The binder covered a patch on a GCN5-related N-acetyltransferase from Halobacteroidaceae, made up of one face of a helix, the loop leading into it and the neighbouring strands. The binder was a helical miniprotein of 94 residues. All structures and binding outcomes described here came from computational prediction, and none was measured.

Target sequence: MDYEIRVITEYSQQLLDELIQIEVDAFGRGGLNKWHLVPMINHGRVFVIYNKDKPVGLAEVLRDFEDSELVYLFGLSIRREYRNQGLGSKLLEYILQQLREEGFDKLELTVAPDNQSAYSLYKSKFGFEKEEYRPKEYGRDEPRFVMKVDL

Starting binder: MSLKEIYERFLEAIKRLNYDDVDEVWEEYNQEMAEEILSLSDDEVVEELEEIAEEMDNDWLYVFVVNLAKYFKERGDDEKYRAMKEVEKALIEQ

Computed backbone of the complex, before any changes:
Amino acid sequence: MDYEIRVITEYSQQLLDELIQIEVDAFGRGGLNKWHLVPMINHGRVFVIYNKDKPVGLAEVLRDFEDSELVYLFGLSIRREYRNQGLGSKLLEYILQQLREEGFDKLELTVAPDNQSAYSLYKSKFGFEKEEYRPKEYGRDEPRFVMKVDL
Amino acid sequence: MSLKEIYERFLEAIKRLNYDDVDEVWEEYNQEMAEEILSLSDDEVVEELEEIAEEMDNDWLYVFVVNLAKYFKERGDDEKYRAMKEVEKALIEQ
């Protein structure tokens, strides 16, 4: 498979629509729409993984206001037909490498406790450790583990 | 096979995980845990899972228990669902 990862700083409407489609496929109603993605592109950082110019996945990261060395991974998703080919790992590897080169100290994320595959990836492959349990991160019955890895 | 033995085998499997296989590993061990839990009384299930949590690293155990709670809820097994929720609470409060 031939892939490329880019940090996007500008976007066409077509690209934005494709990224929204990836978000909806991965998260349903919880996926980001243009009102979230545009500010993240402009004021956060959005990574897009492409297969021959077709966007097939994305990730969004944010900096923490209180700890300038902490970065938060908001989301990472791969288009359904491209899953289980290691693309999520490649995207996360790229993100971690870039953040290390920029001198950040830690990457934080949250994961639903019942998302066994994501938990396994973060803990076993990337060395994230659970540091906190938030029983109501996104409301009632929406618990999350807070996981962190040193960069 | 006891819940403890199943969990021990899972911990060994996850150490050797090839990430092409991660969904299959979880599917296999989720099924084994569910089958053993169905063979035990509710009190035995809670006792065995809490014993595992006291004796071993329970980071992975919580992820099993949350998934099993969903499984038993969807199955309509209110008693096993409540047993899983009791264990969830104990693990979080540690």
């Amino acid at each position: 498979m031939d892939y490329e990862i880019r940090v996007i700083t500008e976007y066409s409407q077509q690209l934005l629509d494709e990224l929204i489609q990836i978000e909806v496929d991965a998260f349903g109603r919880g996926g980001l729409n243009k009102w979230h993605l545009v500010p993240m592109i402009n004021h956060g950082r959005v990574f897009v993984i492409y297969n021959k110019d077709k966007p097939v996945g994305l990730a969004e990261v944010l900096r923490d206001f209180e700890d300038s060395e902490l970065v938060y991974l908001f989301g990472l998703s791969i288009r359904r037909e491209y899953r289980n080919q290691g693309l999520g790992s490649k995207l996360l590897e790229y993100i971690l490498q870039q953040l290390r080169e920029e001198g950040f100290d830690k990457l934080e994320l949250t994961v639903a406790p019942d998302n066994q595959s994501a938990y396994s990836l973060y803990k076993s492959k990337f060395g994230f450790e659970k540091e906190e349990y938030r029983p109501k991160e996104y409301g009632r019955d929406e618990p999350r583990f807070v996981m962190k890895v040193d960069l | 096979m006891s819940l403890k033995e199943i969990y021990e085998r899972f911990l060994e499997a996850i150490k050797r995980l090839n990430y092409d296989d991660v969904d299959e590993v979880w599917e296999e061990y989720n099924q084994e845990m569910a089958e053993e839990i169905l063979s035990l009384s509710d009190d035995e299930v809670v006792e065995e899972l809490e014993e595992i949590a006291e004796e071993m690293d329970n980071d992975w155990l919580y992820v099993f228990v949350v998934n099993l709670a969903k499984y038993f809820k969807e199955r309509g097994d209110d008693e096993k669902y409540r047993a899983m929720k009791e264990v969830e609470k104990a693990l979080i409060e540690q």

At the outset, binder helices 2 and 4 lay against the target helix running from Gln116 to Lys125. Helix 4 also reached the target's loop at Pro113 and Asp114 and its strand residues Lys130, Tyr133 and Phe145. Each step mutated the parent, meaning the best binder so far, and was compared with it.

The first step was Asp23→Asn in helix 2, where the aspartate hydrogen-bonded to target Ser117. Predicted binding was unchanged, and the parent stayed. Asparagine made the same bond, which suggested that it did not require a charge.

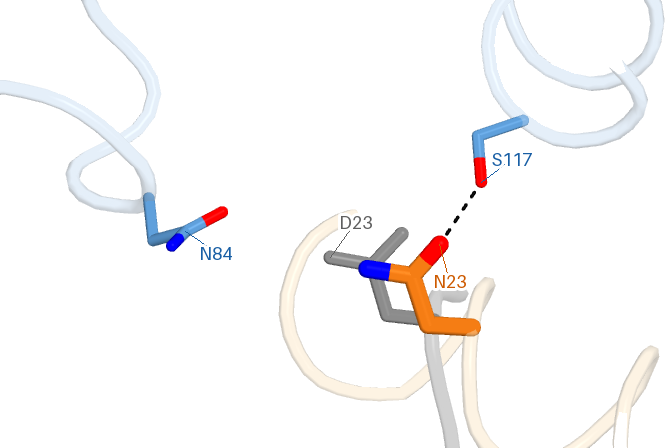
Asp23→Asn beside target Asn84 and Ser117, with the old side chain gray, the new one orange and target residues blue. The close-ups each come from a single predicted structure, whose polar contacts are dashed; the text counts only contacts that most of the models share.

Val63→Lys replaced a helix 4 residue that rested against target Gln116 and Tyr119. The modelled interface deteriorated sharply, and the mutation was dropped. The binder could no longer be placed reliably, probably because a long, charged side chain did not fit this snug site.

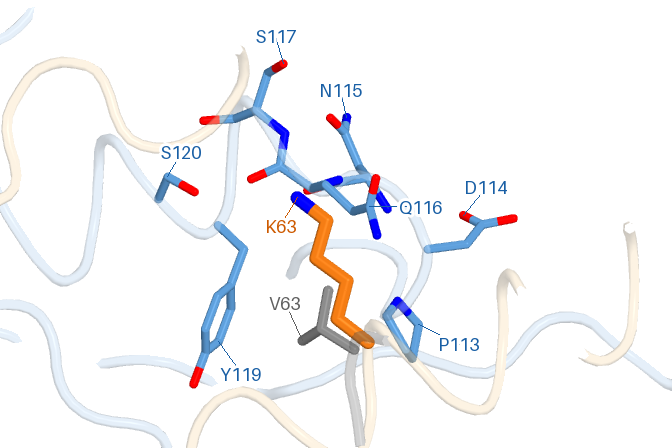
Val63→Lys overlaid on the parent's pose, near target Gln116 and Tyr119.

Lys70→Ala, further along helix 4, changed the salt-bridge partner of target Asp114. Predicted binding was reduced, so lysine stayed. The binding mode became uncertain, plausibly because alanine could not pair with the acid.

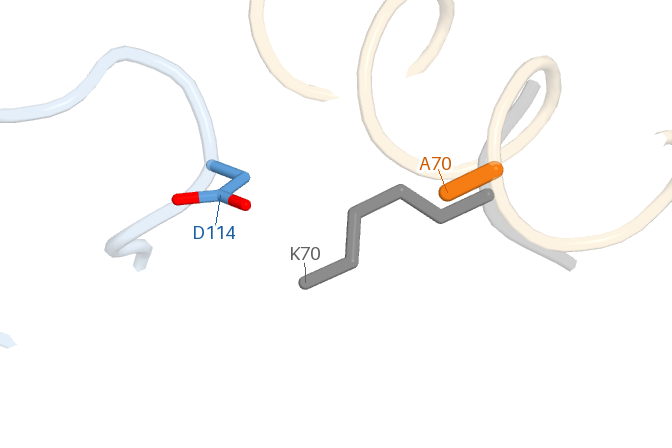
Lys70→Ala opposite target Asp114.

Asp59→Arg reversed a helix 4 charge that formed salt bridges with target Lys123 and Lys130, though it also lay near target Glu129. This was predicted to destabilize the complex severely and was discarded. No dependable arrangement emerged; repulsion from the two lysines likely outweighed any attraction to the glutamate.

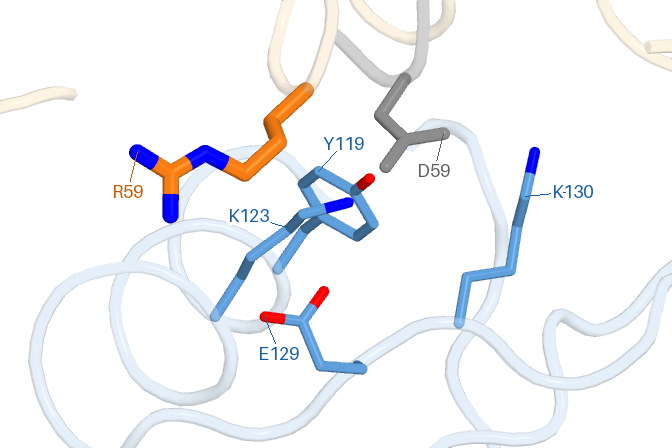
Asp59→Arg among target Lys123, Glu129 and Lys130.

Next came Trp26→His in helix 2. The tryptophan lay against target Gln116 and hydrogen-bonded to its backbone and to target Ser120. Expected affinity fell steeply, and tryptophan was retained. The variant had no well-defined position on the target, perhaps because the smaller ring could not supply both the packing and the bonds.

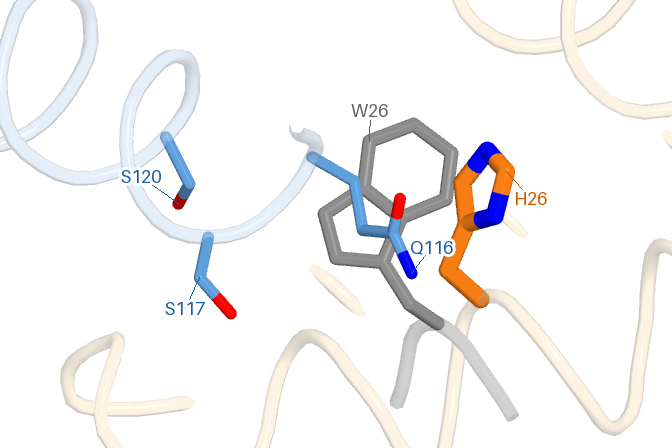
Trp26→His next to target Gln116, Ser117 and Ser120.

Tyr62→Phe removed the hydroxyl from a helix 4 ring that sat against target Tyr133 and Phe145. The modelled interface improved, and this variant became the parent. Phenylalanine kept both contacts and added target Lys130. Binder Val63 also reached target Phe145 and binder Asn67 bonded to the backbone of target Pro113, while binder Val66 lost touch with target Asp114. Shedding a hydroxyl with no evident partner may have let the helix settle closer.

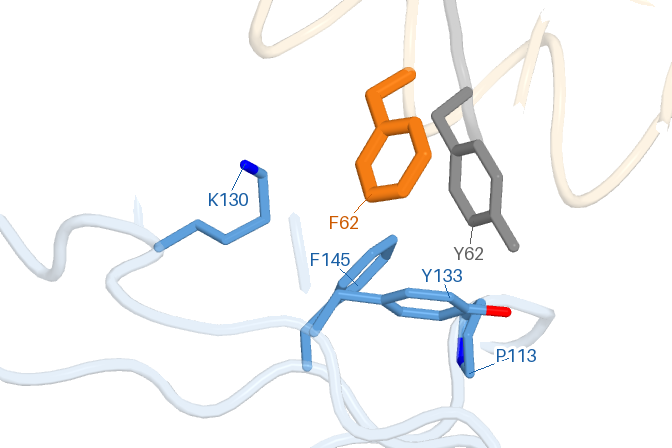
Tyr62→Phe with target Pro113, Lys130, Tyr133 and Phe145.

One step combined Asp23→Asn, Asp59→Thr and Val66→Gly. The aspartates had engaged target Ser117 and the two target lysines respectively, and the helix 4 valine had touched target Pro113 and Tyr133. Predicted binding was greatly reduced, and the set was dropped. No convincing complex was modelled. Since Asn23 had been tolerated alone, suspicion fell on the lost salt bridges or the helix-weakening glycine, but these could not be separated.

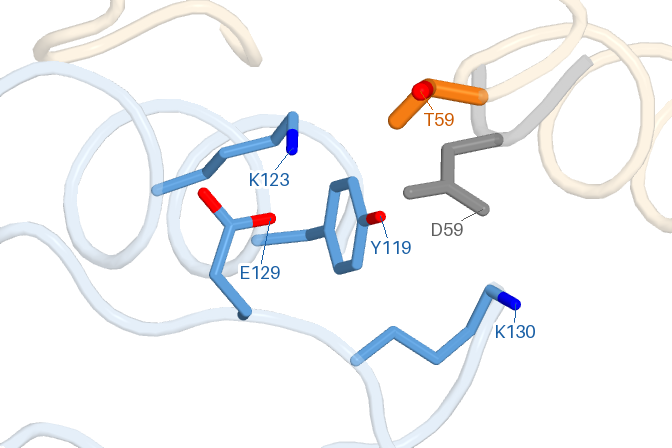
Asp59→Thr overlaid on the parent's pose, near target Lys123, Glu129 and Lys130.

Arg16→Glu reversed a charge in helix 1, at a residue with no persistent target contact. The mutation was expected to reduce affinity greatly and was not kept. The binder's placement became unreliable, a result the contacts did not explain.

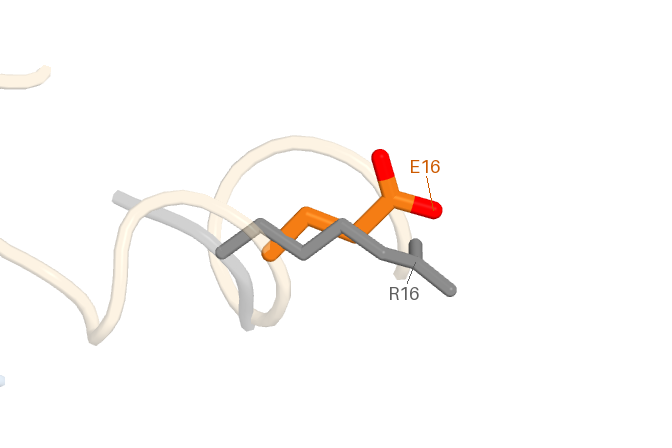
Arg16→Glu overlaid on the parent's pose, with no target residue near enough to draw.

Phe62→Met exchanged the ring touching target Lys130, Tyr133 and Phe145 for a flexible chain. The modelled interface deteriorated, so phenylalanine remained. Methionine still met both aromatic residues but missed the lysine. A flat, nonpolar ring seemed to fill this site best.

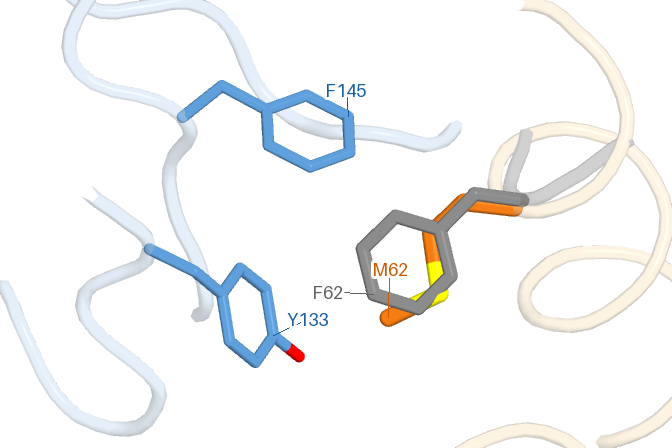
Phe62→Met beside target Tyr133 and Phe145, with the parent overlaid on the new pose.

Val22→Thr, Asp59→Arg and Glu88→Tyr were made together. Val22 in helix 2 had contacted target Ser117, Asp59 had paired with the target lysines, and Glu88 in helix 5 had only grazed target Tyr133. The combination was predicted to destabilize the complex strongly and was set aside. It gave no trustworthy binding mode. Arg59 alone had done similar damage earlier, so little could be learned about the other two.

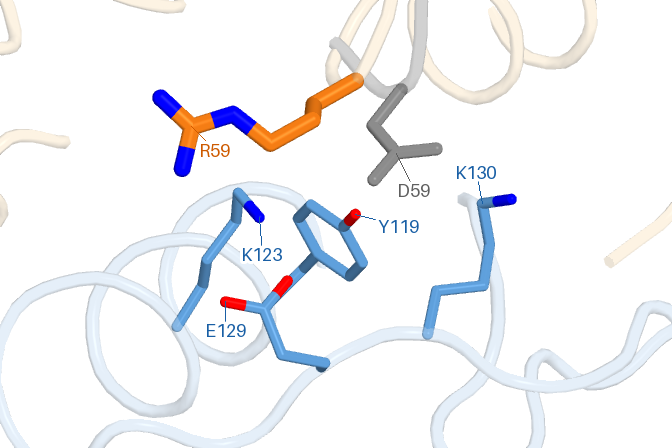
Asp59→Arg overlaid on the parent's pose, facing target Lys123, Glu129 and Lys130.

Asn58→Lys altered a helix 4 residue that made no lasting contact with the target. Predicted binding was improved, and the variant took over as parent. The lysine made no lasting contact either, so its effect was presumably indirect. Binder Asp59 moved against target Lys130, leaving target Lys123 and the like-charged Glu129. Binder Phe62 gained target Pro113 and binder Val66 regained target Asp114, while binder Asn67 lost its backbone bond.

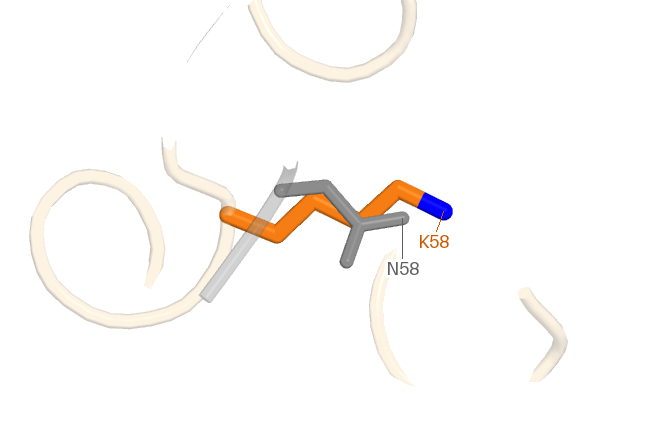
Asn58→Lys, with no target residue close enough to be shown.

Phe62→Met, Phe64→Tyr and Val66→Ile all lay in helix 4. Phe62 had touched target Pro113, Tyr133 and Phe145, Phe64 had brushed target Gln116, and Val66 had rested on target Pro113 and Asp114. The modelled interface deteriorated badly, and the parent stood. Met62 lost the proline, Tyr64 made no consistent contact, and Ile66 traded target Asp114 for Phe145. Methionine had already been unfavorable alone and probably contributed, but the others' share was unknown.

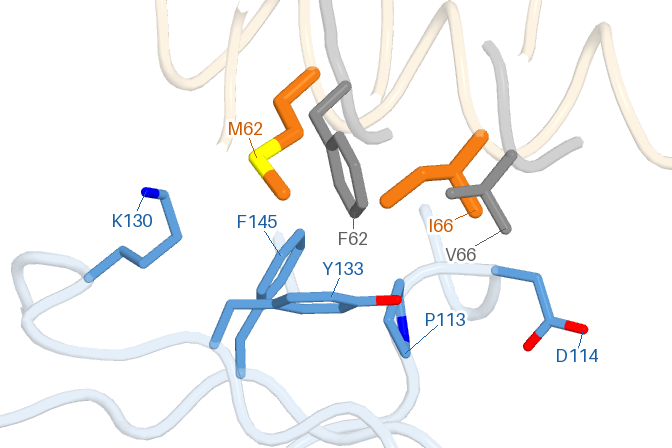
Phe62→Met and Val66→Ile against target Pro113, Asp114, Tyr133 and Phe145.

Another step joined Tyr19→His, Asn30→Gln and Val66→Arg. In helix 2, Tyr19 had covered target Ser120, Leu121, Ser124 and Lys125, hydrogen-bonding to Ser124, and Asn30 had bonded to target Gln116. Val66 had sat on the target's Pro113 and Asp114. Together they were expected to reduce affinity, and none was adopted. His19 lost the tyrosine's contacts, Gln30 kept its bond, and Arg66 touched target Pro113 and Pro143 and formed salt bridges with target Asp114 and Asp141. Those exposed ion pairs may not have compensated for the loss at position 19, though no mutation was isolated.

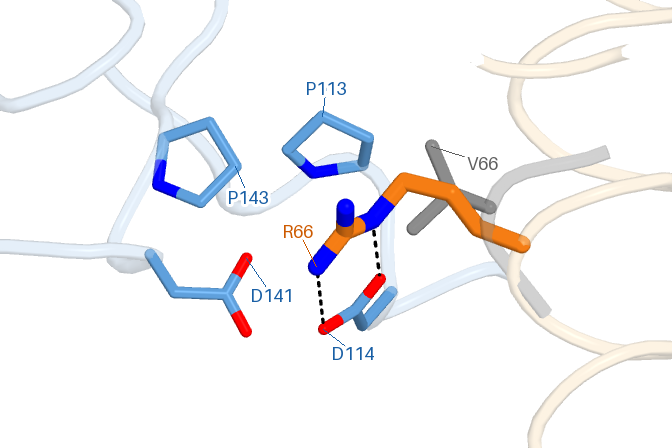
Val66→Arg among target Pro113, Asp114, Asp141 and Pro143.

Asp23→Glu lengthened the acid that bonded to target Ser117. Predicted binding stayed about level, and aspartate was kept. Glutamate bonded to target Asn84 instead, apparently an even exchange.

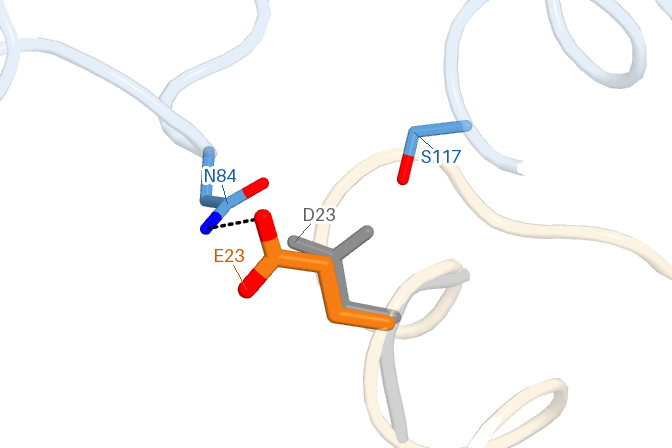
Asp23→Glu near target Asn84 and Ser117.

Tyr19→Asp, Val22→Ile and Asn30→Leu changed helix 2 together. Tyr19 had spanned the target helix from Ser120 to Lys125, Val22 had only skimmed target Ser117 and Ser120, and Asn30 had bonded to target Gln116. The set was predicted to stabilize the complex and became the parent. Asp19 touched target Gly86, hydrogen-bonded to target Ser89 and formed a salt bridge with target Lys125. Ile22 nestled against target Ser117, Ser120 and Leu121, while Leu30 had no stable partner. The backbone of binder Ile14 bonded to target Ser124, and binder Asn67 recovered its bond to the target loop. Isoleucine may have replaced the tyrosine's packing while aspartate added polar contacts, but credit belonged to the set.

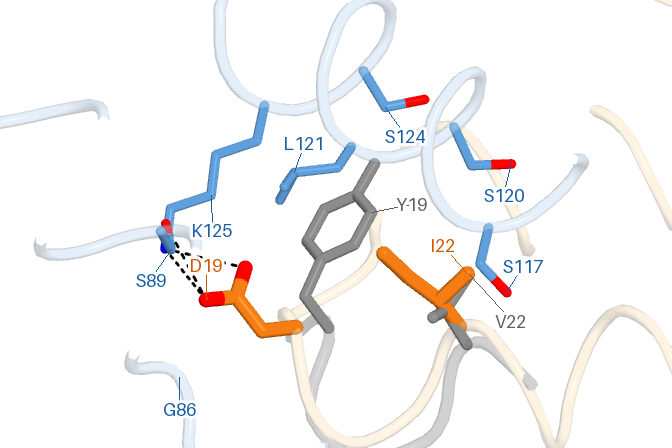
Tyr19→Asp and Val22→Ile with target Gly86, Ser89, Ser117, Ser120, Leu121 and Lys125.

Trp26→Tyr put a different aromatic in place of the residue bonded to target Ser120 and the Gln116 backbone. Predicted binding was drastically reduced, and the mutation was rejected. As with histidine, no reliable complex resulted, suggesting that the site needed the indole's size and hydrogen-bonding geometry.

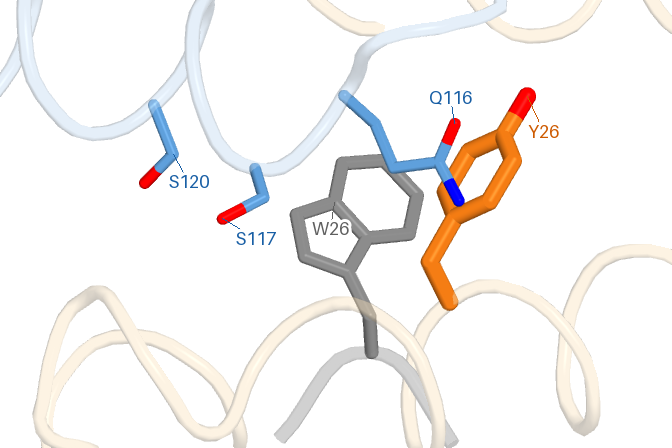
Trp26→Tyr alongside target Gln116, Ser117 and Ser120.

The best design overall carried Tyr19→Asp, Val22→Ile, Asn30→Leu, Asn58→Lys and Tyr62→Phe. Its interface was modelled with confidence, and its predicted binding was much improved over the start.

Final binder: MSLKEIYERFLEAIKRLNDDDIDEVWEEYLQEMAEEILSLSDDEVVEELEEIAEEMDKDWLFVFVVNLAKYFKERGDDEKYRAMKEVEKALIEQ

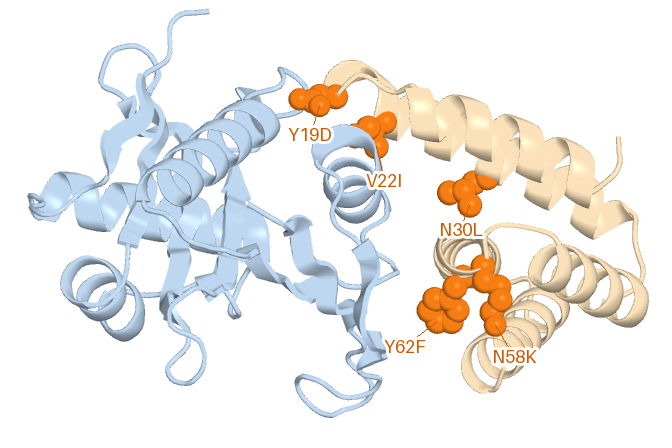
The final complex, with the target pale blue, the binder pale orange and side chains that differ from the start as orange spheres.

Against the target's Gln116, Tyr119 and Ser120, the predictions favored tryptophan at binder position 26 and a compact nonpolar residue at 63, alongside the untested Trp60. They favored phenylalanine at 62 for target Tyr133 and Phe145, an acid at 59 for target Lys130, and lysine at 70, initially paired with target Asp114. Asp19 and Ile22 were favored as a set with Leu30, while position 23 accepted several hydrogen-bonding side chains. Off the interface, Lys58 and Arg16 were preferred for unclear reasons. The predictions argued against smaller rings at 26, methionine at 62, a positive charge at 59 or 63, alanine at 70 and glutamate at 16.